The target is a RAMA domain-containing protein from Bacillales, possibly a single domain of it: MDKSLSLTVKRSKGGTRRTLPKIDAMLDWGVVKEGDIIVAKDRGNEGVLQANGNILADDKELSLQAWLKEIYGWSSVQTYVFAIHKQSGKSLSAIREEYMEHQAKDVSNNL

The starting binder is an antibody Fv, with a heavy and a light chain: VH: EVQLLESGGGLVQPGGSLRLSCAASGFTLSDAYMAWVRQAPGKGLEWVSLLTMYLGKPYYADSVKGRFTISRDNSKNTLFLQMNRLRVEDTAVYFCVRDDDDDDELDILWGRGTLVTVSS VL: DIQMTQSPSTLSASVGDRVTMTCRASQTIYNALAWYQQKPGKAPKLLIYQASNLQSGIPSRFSGSGSGTEFTLTISSLQPDDVATYYCQQYFRPDTFGLGTKVEIK

Here is the predicted structure of the unmutated complex.
Amino acid sequence: MDKSLSLTVKRSKGGTRRTLPKIDAMLDWGVVKEGDIIVAKDRGNEGVLQANGNILADDKELSLQAWLKEIYGWSSVQTYVFAIHKQSGKSLSAIREEYMEHQAKDVSNNL
Amino acid sequence: EVQLLESGGGLVQPGGSLRLSCAASGFTLSDAYMAWVRQAPGKGLEWVSLLTMYLGKPYYADSVKGRFTISRDNSKNTLFLQMNRLRVEDTAVYFCVRDDDDDDELDILWGRGTLVTVSS
Amino acid sequence: DIQMTQSPSTLSASVGDRVTMTCRASQTIYNALAWYQQKPGKAPKLLIYQASNLQSGIPSRFSGSGSGTEFTLTISSLQPDDVATYYCQQYFRPDTFGLGTKVEIK
């Protein structure tokens, strides 16, 4: 599983980003959608992904990171590893990495 | 300017109690994740407790569960650590820490620390 | 709990030397690793986060590498100001710190 949090993934755009794309990019890509259920890994807490990338849980709306930090505390958050997309059973990190690898291969094939 | 200033450390006998205070300035304490980290003399760092920002949930290391209580007073912009049934092993410098973590950047603010000595 | 093993416990080198220290996790922590510098009587200072990202204001002679279970902090040219103890911290699950590597000038 050495790909799930790779920070060496390069985008096909004209520059190298130092951080990985966030949930708003993933919504734009269509790899996740408003209404999808996000599960906190190993804890089972669930929340509903909103169009703005926040999580609605227990009548409160928090950012994805804040929602997970409340569940795990300060020391436990690798946000995209611990956010499980219920419908696919994959972490948001895995979903993001798979998409970015396909984009990187497409750029490499066109050079 | 953002600062954290701990106080309330001192010498106490085993079985005793102390309350540490951490005064925050330059930010609203309830808008941050706040933690206590300790360091025994000549030893490494040990996470002790955390209070979450939105829900105010406390978390504790196993070594202090049931003996220590983290809390805050928003009107005084102050974090507390109530330490009961103190042991010699609790002897350490206690740091107040603000955690401003996100996936893009980790930004941690440390106080200067306050020394707690548990000795008979 | 995830155990963090740092090595060596003490490292002596000359000014200008390239120095390397390691941190090993008992299970994968992906890239959720931070490196801190601490001088006696001071609070720790964050150097590196996410295994390899240099914190703002930290000299470029510091670099981090690794992922999964094995991580390295490198000082490309040791300076007198770098005499300190260096700690790794995993933040993948409840935080744990390594025991530190003390760096000295010989």
């Amino acid at each position: 599983m050495d790909k799930s949090l790779s920070l060496t993934v390069k985008r096909s755009k004209g520059g190298t980003r130092r951080t990985l794309p966030k949930i708003d990019a993933m919504l734009d890509w269509g790899v996740v959608k408003e209404g999808d259920i996000i599960v906190a890994k190993d804890r089972g807490n669930e929340g509903v992904l909103q169009a703005n990338g926040n999580i609605l849980a227990d009548d409160k709306e928090l950012s994805l990171q804040a929602w997970l930090k409340e569940i795990y505390g300060w020391s436990s958050v690798q946000t995209y590893v611990f956010a499980i997309h219920k419908q696919s059973g994959k972490s948001l990190s895995a979903i993001r990495e798979e998409y970015m690898e396909h984009q990187a291969k497409d750029v490499s094939n066109n050079l | 300017e953002v600062q954290l200033l701990e106080s309330g450390g001192g010498l106490v006998q085993p079985g005793g109690s102390l309350r540490l205070s951490c005064a925050a300035s330059g930010f609203t304490l309830s808008d941050a994740y706040m933690a206590w980290v300790r360091q025994a003399p000549g030893k490494g760092l040990e996470w002790v407790s955390l209070l979450t920002m939105y829900l105010g949930k406390p978390y504790y290391a196993d070594s202090v569960k049931g003996r220590f209580t983290i809390s805050r007073d928003n009107s005084k912009n102050t974090l507390f650590l109530q330490m009961n049934r103190l042991r010699v092993e609790d002897t350490a410098v206690y740091f107040c820490v603000r955690d401003d973590d996100d996936d893009d950047e980790l930004d941690i603010l440390w106080g200067r620390g306050t020394l707690v000595t548990v000795s008979s | 709990d995830i155990q963090m093993t740092q090595s060596p416990s003490t490292l002596s080198a000359s000014v200008g030397d390239r120095v390397t220290m390691t941190c090993r996790a008992s299970q994968t922590i992906y890239n959720a690793l931070a490196w801190y510098q601490q001088k006696p009587g001071k609070a720790p200072k964050l150097l590196i986060y996410q295994a390899s990202n240099l914190q703002s204001g930290i000299p470029s002679r510091f670099s981090g590498s690794g992922s999964g279970t094995e991580f390295t902090l490198t000082i490309s040219s040791l300076q007198p100001d770098d005499v300190a103890t260096y700690y790794c911290q995993q933040y993948f699950r409840p935080d744990t710190f390594g025991l530190g590597t003390k760096v000295e000038i010989k």

Numbering runs sequentially along each chain, and residues not marked heavy or light belong to the target. The site takes in a helical stretch from Q65 to Y72, the loop from G73 to Q78, and helical T79 to F82. Nearby are the charged side chains of K10, R17, K22 and D42. All structures and binding outcomes here are computer predictions, not measurements.

## Trial 1: heavy 33 and 52

What happens when the starting design takes heavy Y33W/T52R?

Prediction: affinity is lower. Both original residues hydrogen-bond to E70, and heavy Y33 also bonds to the A66 backbone and rests against K69. The substitutions remove two hydroxyls and add bulk, which may crowd this spot. The variant has no reliable pose to test that idea against.

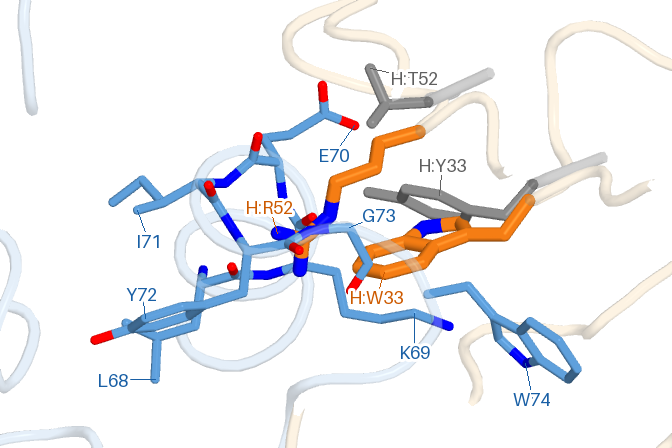
Heavy Y33W/T52R overlaid on the earlier pose near K69 and E70, with old side chains gray, new ones orange and target residues blue. Dashes in these pictures mark polar contacts in a single prediction; only those that persist from model to model count as bonds in the text.

## Trial 2: heavy 35 and light 30

How does heavy A35Q with light Y30F fare?

Prediction: the pair lowers affinity. Heavy A35 only grazes W74, while light Y30 lies against V81. Glutamine needs more room than alanine, and phenylalanine keeps the ring without its hydroxyl. With the variant's placement uncertain, either could be responsible.

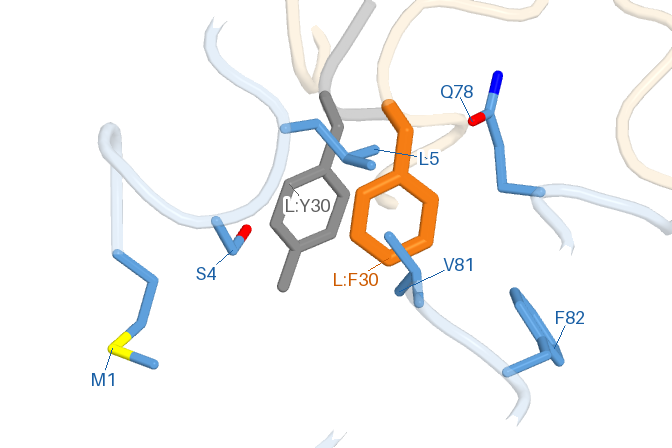
Light Y30F overlaid on the earlier pose, beside Q78, V81 and F82.

## Trial 3: light 95

Does one extra methylene, light D95E, matter?

Prediction: affinity is about the same. Light D95 sits against W74, and glutamate preserves its charge. No dependable pose emerges to show where the longer side chain goes, and aspartate stays.

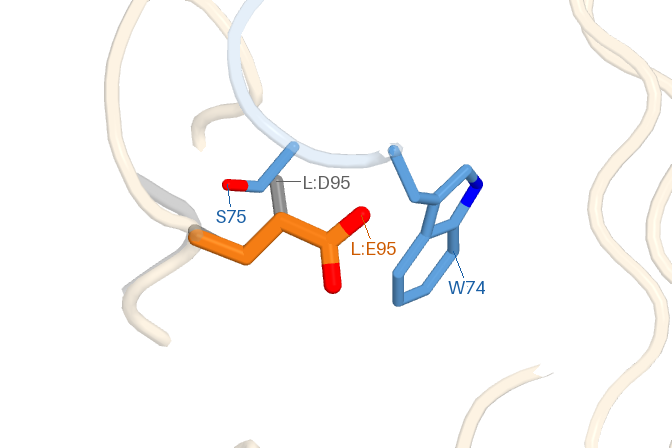
Light D95E overlaid on the earlier pose, near W74 and S75.

## Trial 4: heavy 104 and light 31

What about heavy D104W with light N31I?

Prediction: this variant has lower affinity. Heavy D104 hydrogen-bonds to T19, and light N31 to Q78. Two hydrophobic replacements would plausibly give up those polar interactions, though the new complex cannot be modelled with confidence.

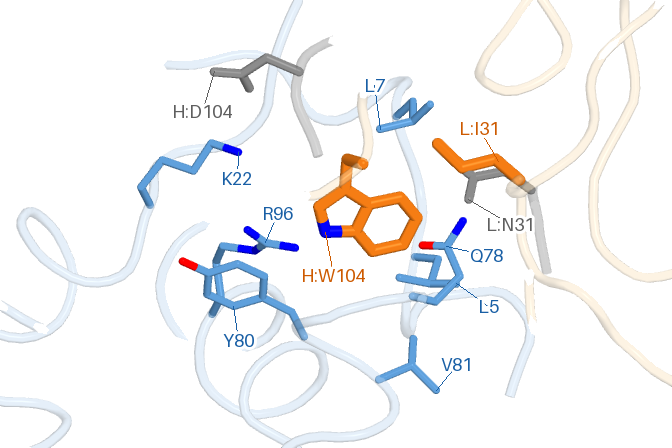
Heavy D104W and light N31I overlaid on the earlier pose, with K22, Q78 and Y80.

## Trial 5: heavy 59 and light 92

What comes of exchanging aromatics, with heavy Y59W and light F92Y?

Prediction: affinity drops. Heavy Y59 hydrogen-bonds to the backbone of E70 and I71 while lying against Y72 and G73, and light F92 meets F82. Tryptophan may not reproduce the tyrosine's geometry, but the pose is uncertain and the added hydroxyl at light 92 could also matter.

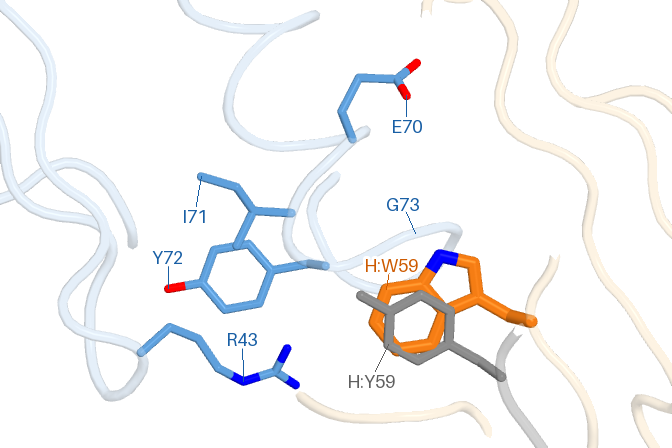
Heavy Y59W beside E70, I71, Y72 and G73.

## Trial 6: heavy 59

And what does heavy Y59K do alone?

Prediction: affinity is lower than in the starting design. Lysine can donate hydrogen bonds, but it has no flat ring to lay against Y72 and G73. Although no trustworthy pose results, this single substitution suggests that the tyrosine itself is valuable.

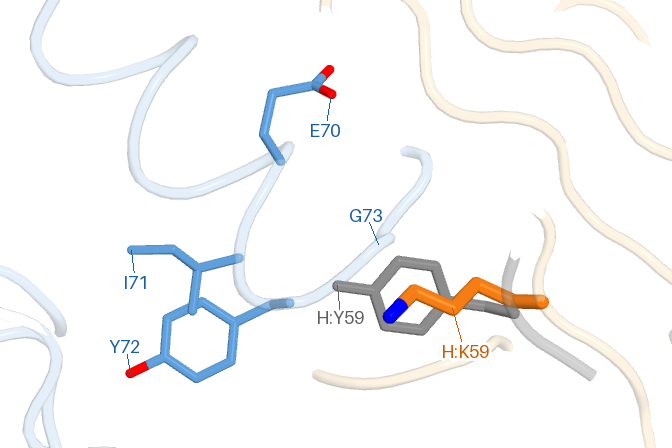
Heavy Y59K with the target stretch from E70 to G73.

## Trial 7: light 31 and 50

What follows from adding opposite charges, light N31K/Q50D?

Prediction: lower affinity results. Light N31 hydrogen-bonds to Q78, whereas light Q50 has no lasting contact. Both variants that replace this asparagine fare worse, so its bond may be useful, but each carries a second substitution and neither has a clear pose.

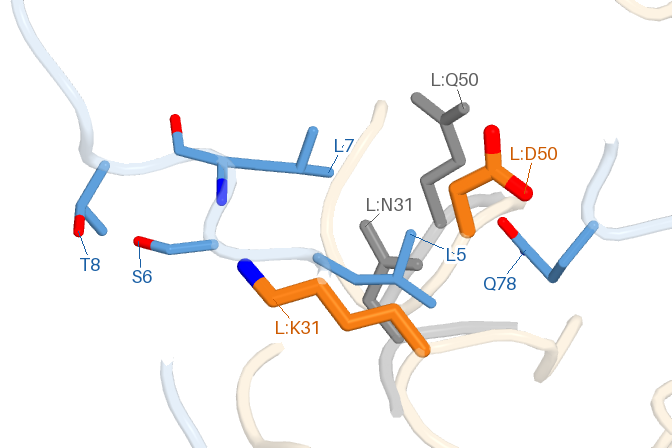
Light N31K/Q50D overlaid on the earlier pose, near L5 to T8 and Q78.

## Trial 8: heavy 57 and light 93

Which way does heavy K57R with light R93D move affinity?

Prediction: it moves lower. Heavy K57 hardly reaches E70, and arginine conserves its charge. Light R93 forms a salt bridge with D42, so aspartate would set one acid against another. That is the likelier cause, though it is not isolated and the pose is unresolved.

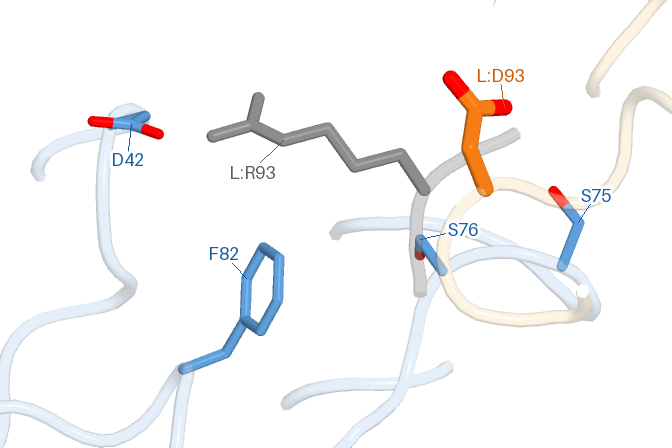
Light R93D overlaid on the earlier pose, with D42, S75, S76 and F82.

## Trial 9: heavy 53

What does heavy M53R do to the starting design?

Prediction: affinity is higher, and this becomes the best design so far. Methionine and arginine both hydrogen-bond to E70 through their backbone, and the binder shifts its pose. A positive charge near E70 may help, but no new salt bridge appears at this position, so its contacts do not explain the gain.

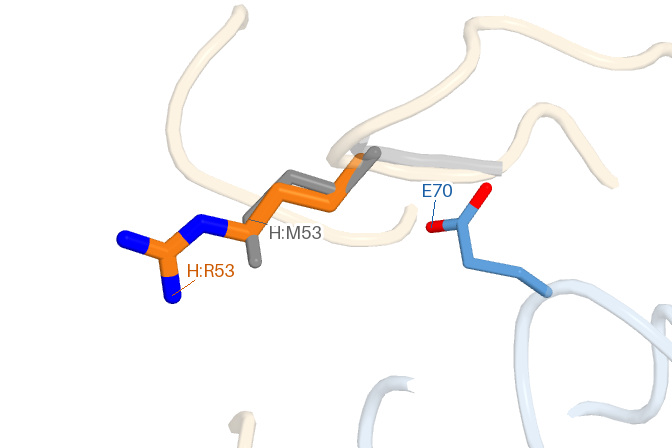
Heavy M53R next to E70.

## Trial 10: heavy 103 and light 91

With heavy R53 in place, what is the effect of heavy D103G and light Y91W?

Prediction: affinity is essentially unchanged, and neither is kept. Heavy D103 touches K22 and bonds to Q65 through its backbone, while glycine merely brushes Q65. Either ring at light 91 rests on S76. The pose shifts, and light F92 loses Q78. These contacts may be dispensable here, or the substitutions may offset each other.

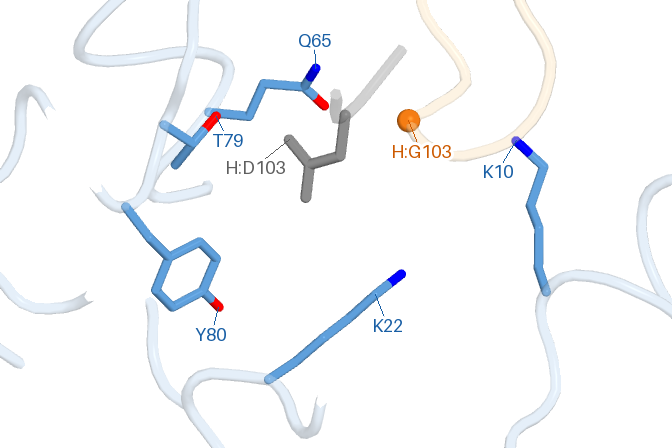
Heavy D103G among K22, Q65, T79 and Y80.

## Trial 11: heavy 99 and light 94

How does the same design respond to heavy D99H with light P94K?

Prediction: affinity is much higher, making this the best design so far. Histidine keeps the aspartate's contact with S75 but gives up its salt bridge to K69. At light 94, lysine lies against W74, as proline does. The pose moves, and light Y30 leaves V81.

The contacts alone do not account for the gain. Removing one charge from a long acidic run in heavy CDR-H3 may help, as may freeing the light loop from proline's constraint, but this trial cannot separate the two.

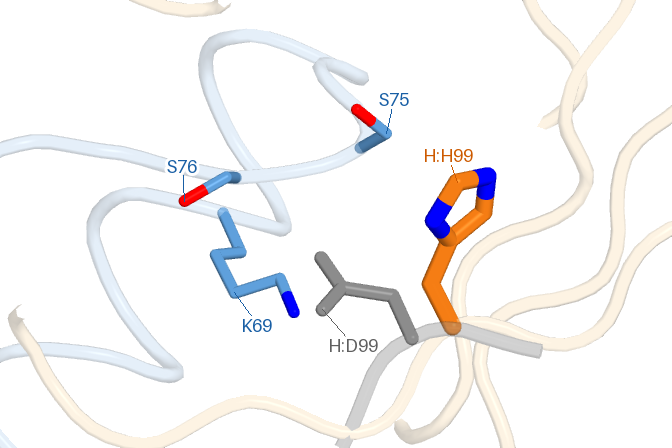
Heavy D99H with K69, S75 and S76.

## Trial 12: heavy 50 and light 91

What if this design now takes heavy L50F and light Y91H?

Prediction: affinity falls below that of the best design so far. Phenylalanine adds W74 to the leucine's contacts with G73 and S75, and histidine adds a hydrogen bond to S76. Elsewhere, heavy D100 gains a backbone bond to K69 and heavy D103 meets Q65, but heavy Y33 no longer packs against E70 and heavy D101 loses its K69 salt bridge. Local gains may come at the expense of the neighbouring fit.

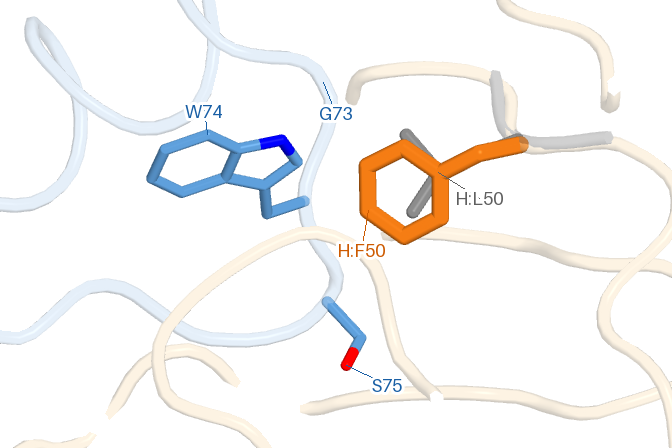
Heavy L50F beside G73, W74 and S75.

## Trial 13: heavy 59 and light 56

Where does heavy Y59R with light S56T leave the design?

Prediction: affinity is far lower. Arginine retains the I71 backbone bond and the G73 contact, but loses the E70 backbone bond and the packing against Y72. Light 56 loses a faint touch on K13, while light Y30 regains V81. Since the tryptophan and lysine variants also fare worse, losing heavy Y59 is the probable cause.

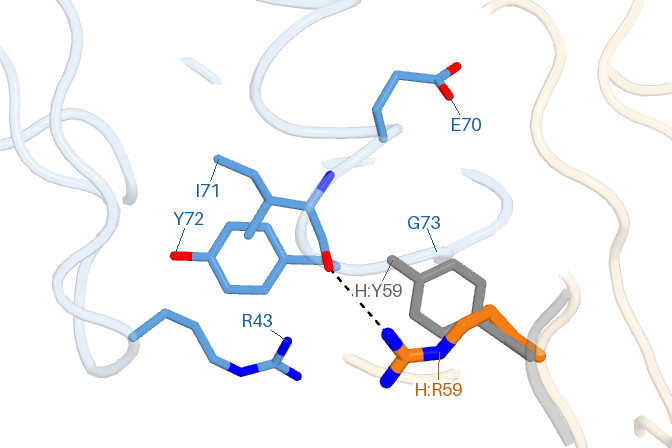
Heavy Y59R with R43 and E70 to G73.

## Trial 14: heavy 106 and light 91

What do two smaller side chains, heavy L106A and light Y91N, bring?

Prediction: affinity holds about level, and the pair is not adopted. Alanine loses the leucine's marginal contact with S76, which asparagine still touches from light 91. Other contacts trade off: for example, heavy D100 bonds to K69 as heavy D101 loses its salt bridge there, and light Y30 gains V81 as light K94 leaves W74. Light 91 apparently need not be aromatic.

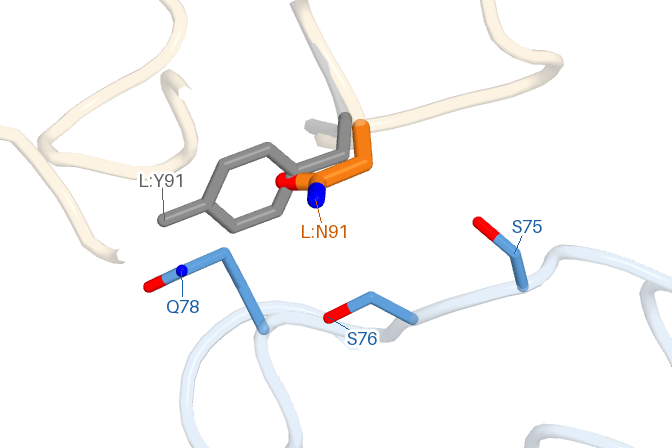
Light Y91N near S75, S76 and Q78.

## Trial 15: heavy 33 and light 91

How does heavy Y33D work alongside light Y91W?

Prediction: much lower affinity follows. Heavy Y33 lies against K69 and E70 and hydrogen-bonds to E70, while light Y91 touches S76. Aspartate would remove the ring and bring a negative charge near E70. No reliable pose confirms this, but light Y91W is also part of the neutral pair in trial 10, which points toward heavy 33.

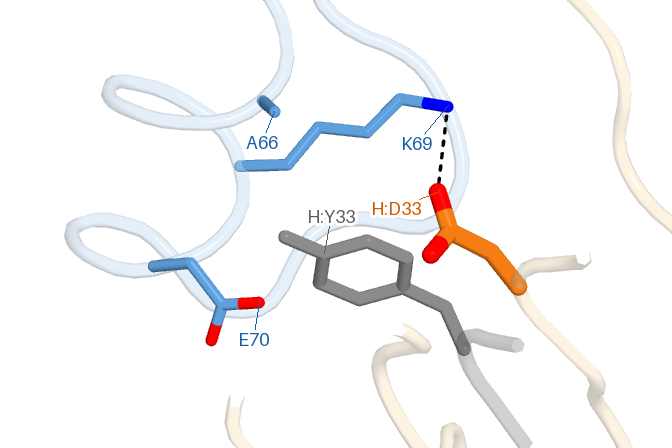
Heavy Y33D with A66, K69 and E70.

## Trial 16: light 56

What does light S56A change by itself?

Prediction: there is no appreciable change in affinity, so serine remains. Its glancing contact with K13 disappears with alanine, apparently at little cost. This supports the inference that heavy 59 drives the loss in trial 13.

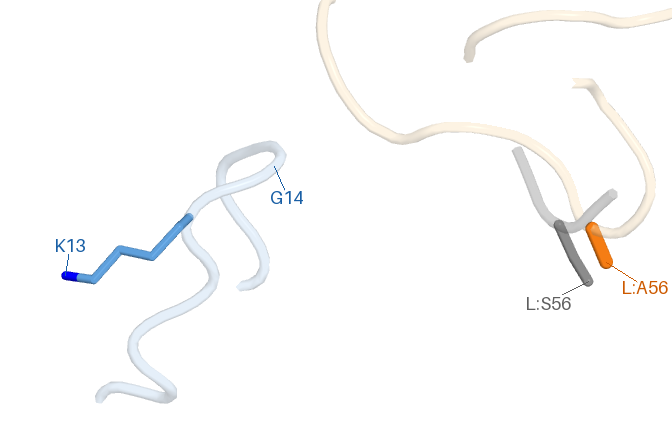
Light S56A near K13 and G14.

## Trial 17: heavy 101 and 105

What do the conservative substitutions heavy D101N/E105D produce?

Prediction: affinity is higher, and the pair joins the best design so far. Heavy 101 trades its K69 salt bridge and S76 contacts for hydrogen bonds from its own backbone to K69 and to the backbone of S75. The shorter acid at heavy 105 keeps the R17 salt bridge and adds one with K10. Heavy D103 gains hydrogen bonds to Q65 and the T79 backbone, while heavy L50 loses S75. The loop seems better seated, though neither substitution can claim sole credit.

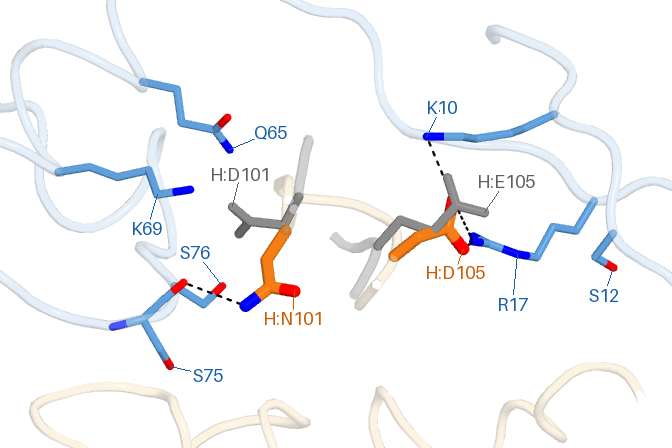
Heavy D101N/E105D with K10, R17, K69, S75 and S76.

## Trial 18: heavy 99

What happens if heavy H99D restores the original residue in this design?

Prediction: affinity is much lower, and histidine stays. Aspartate still touches S75 and even adds a hydrogen bond to it, but the earlier K69 salt bridge does not return. This isolates histidine as important in the present design. The contacts do not show why, though an acid here may be costly to bury or to hold beside the loop's other acids.

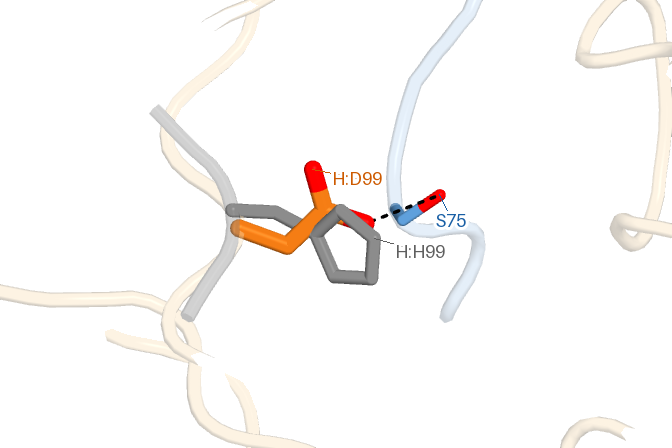
Heavy H99D beside S75.

## What the target wants

The best design overall carries heavy M53R/D99H/D101N/E105D and light P94K. Its modelled interface is confident, and its predicted affinity is much higher than at the start.

Its sequence is: VH: EVQLLESGGGLVQPGGSLRLSCAASGFTLSDAYMAWVRQAPGKGLEWVSLLTRYLGKPYYADSVKGRFTISRDNSKNTLFLQMNRLRVEDTAVYFCVRHDNDDDDLDILWGRGTLVTVSS VL: DIQMTQSPSTLSASVGDRVTMTCRASQTIYNALAWYQQKPGKAPKLLIYQASNLQSGIPSRFSGSGSGTEFTLTISSLQPDDVATYYCQQYFRKDTFGLGTKVEIK

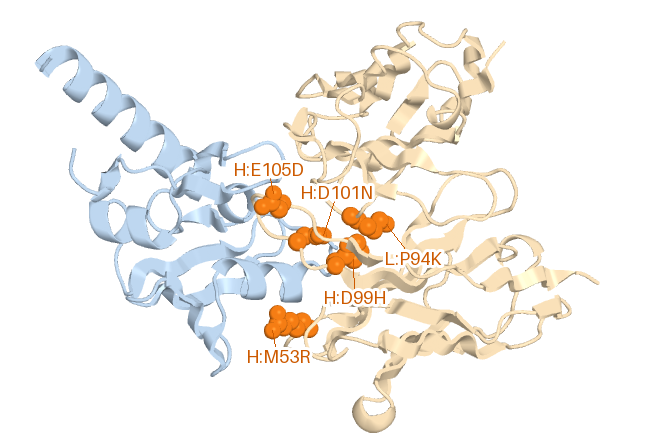
The final complex, with the target pale blue, the binder pale orange and side chains that differ from the start as orange spheres.

The predictions favor a binder that surrounds E70 with hydrogen bonds, from heavy Y33, heavy T52 and the backbone of heavy 53 to 55, with arginine preferred to methionine at heavy 53. Tyrosine appears to suit heavy 33 and 59 because it offers both a ring for packing and a hydroxyl for bonding.

In heavy CDR-H3, they favor placing charge selectively. Histidine at heavy 99 and, as part of a tested pair, asparagine at heavy 101 sit by S75. Aspartates at heavy 102, 104 and 105 meet the basic patch of K10, R17 and K22. Light F92 supplies a ring against V81 and F82, light R93 a positive partner for D42, and light K94 a contact with W74. Light 56 and 91 look more tolerant.

The predictions argue against an acid at heavy 99 and against replacing heavy Y59. Less directly, they disfavor acids at heavy 33 or light 93 and added bulk at heavy 50 or 52. An extra hydrogen bond or salt bridge does not by itself ensure higher predicted affinity.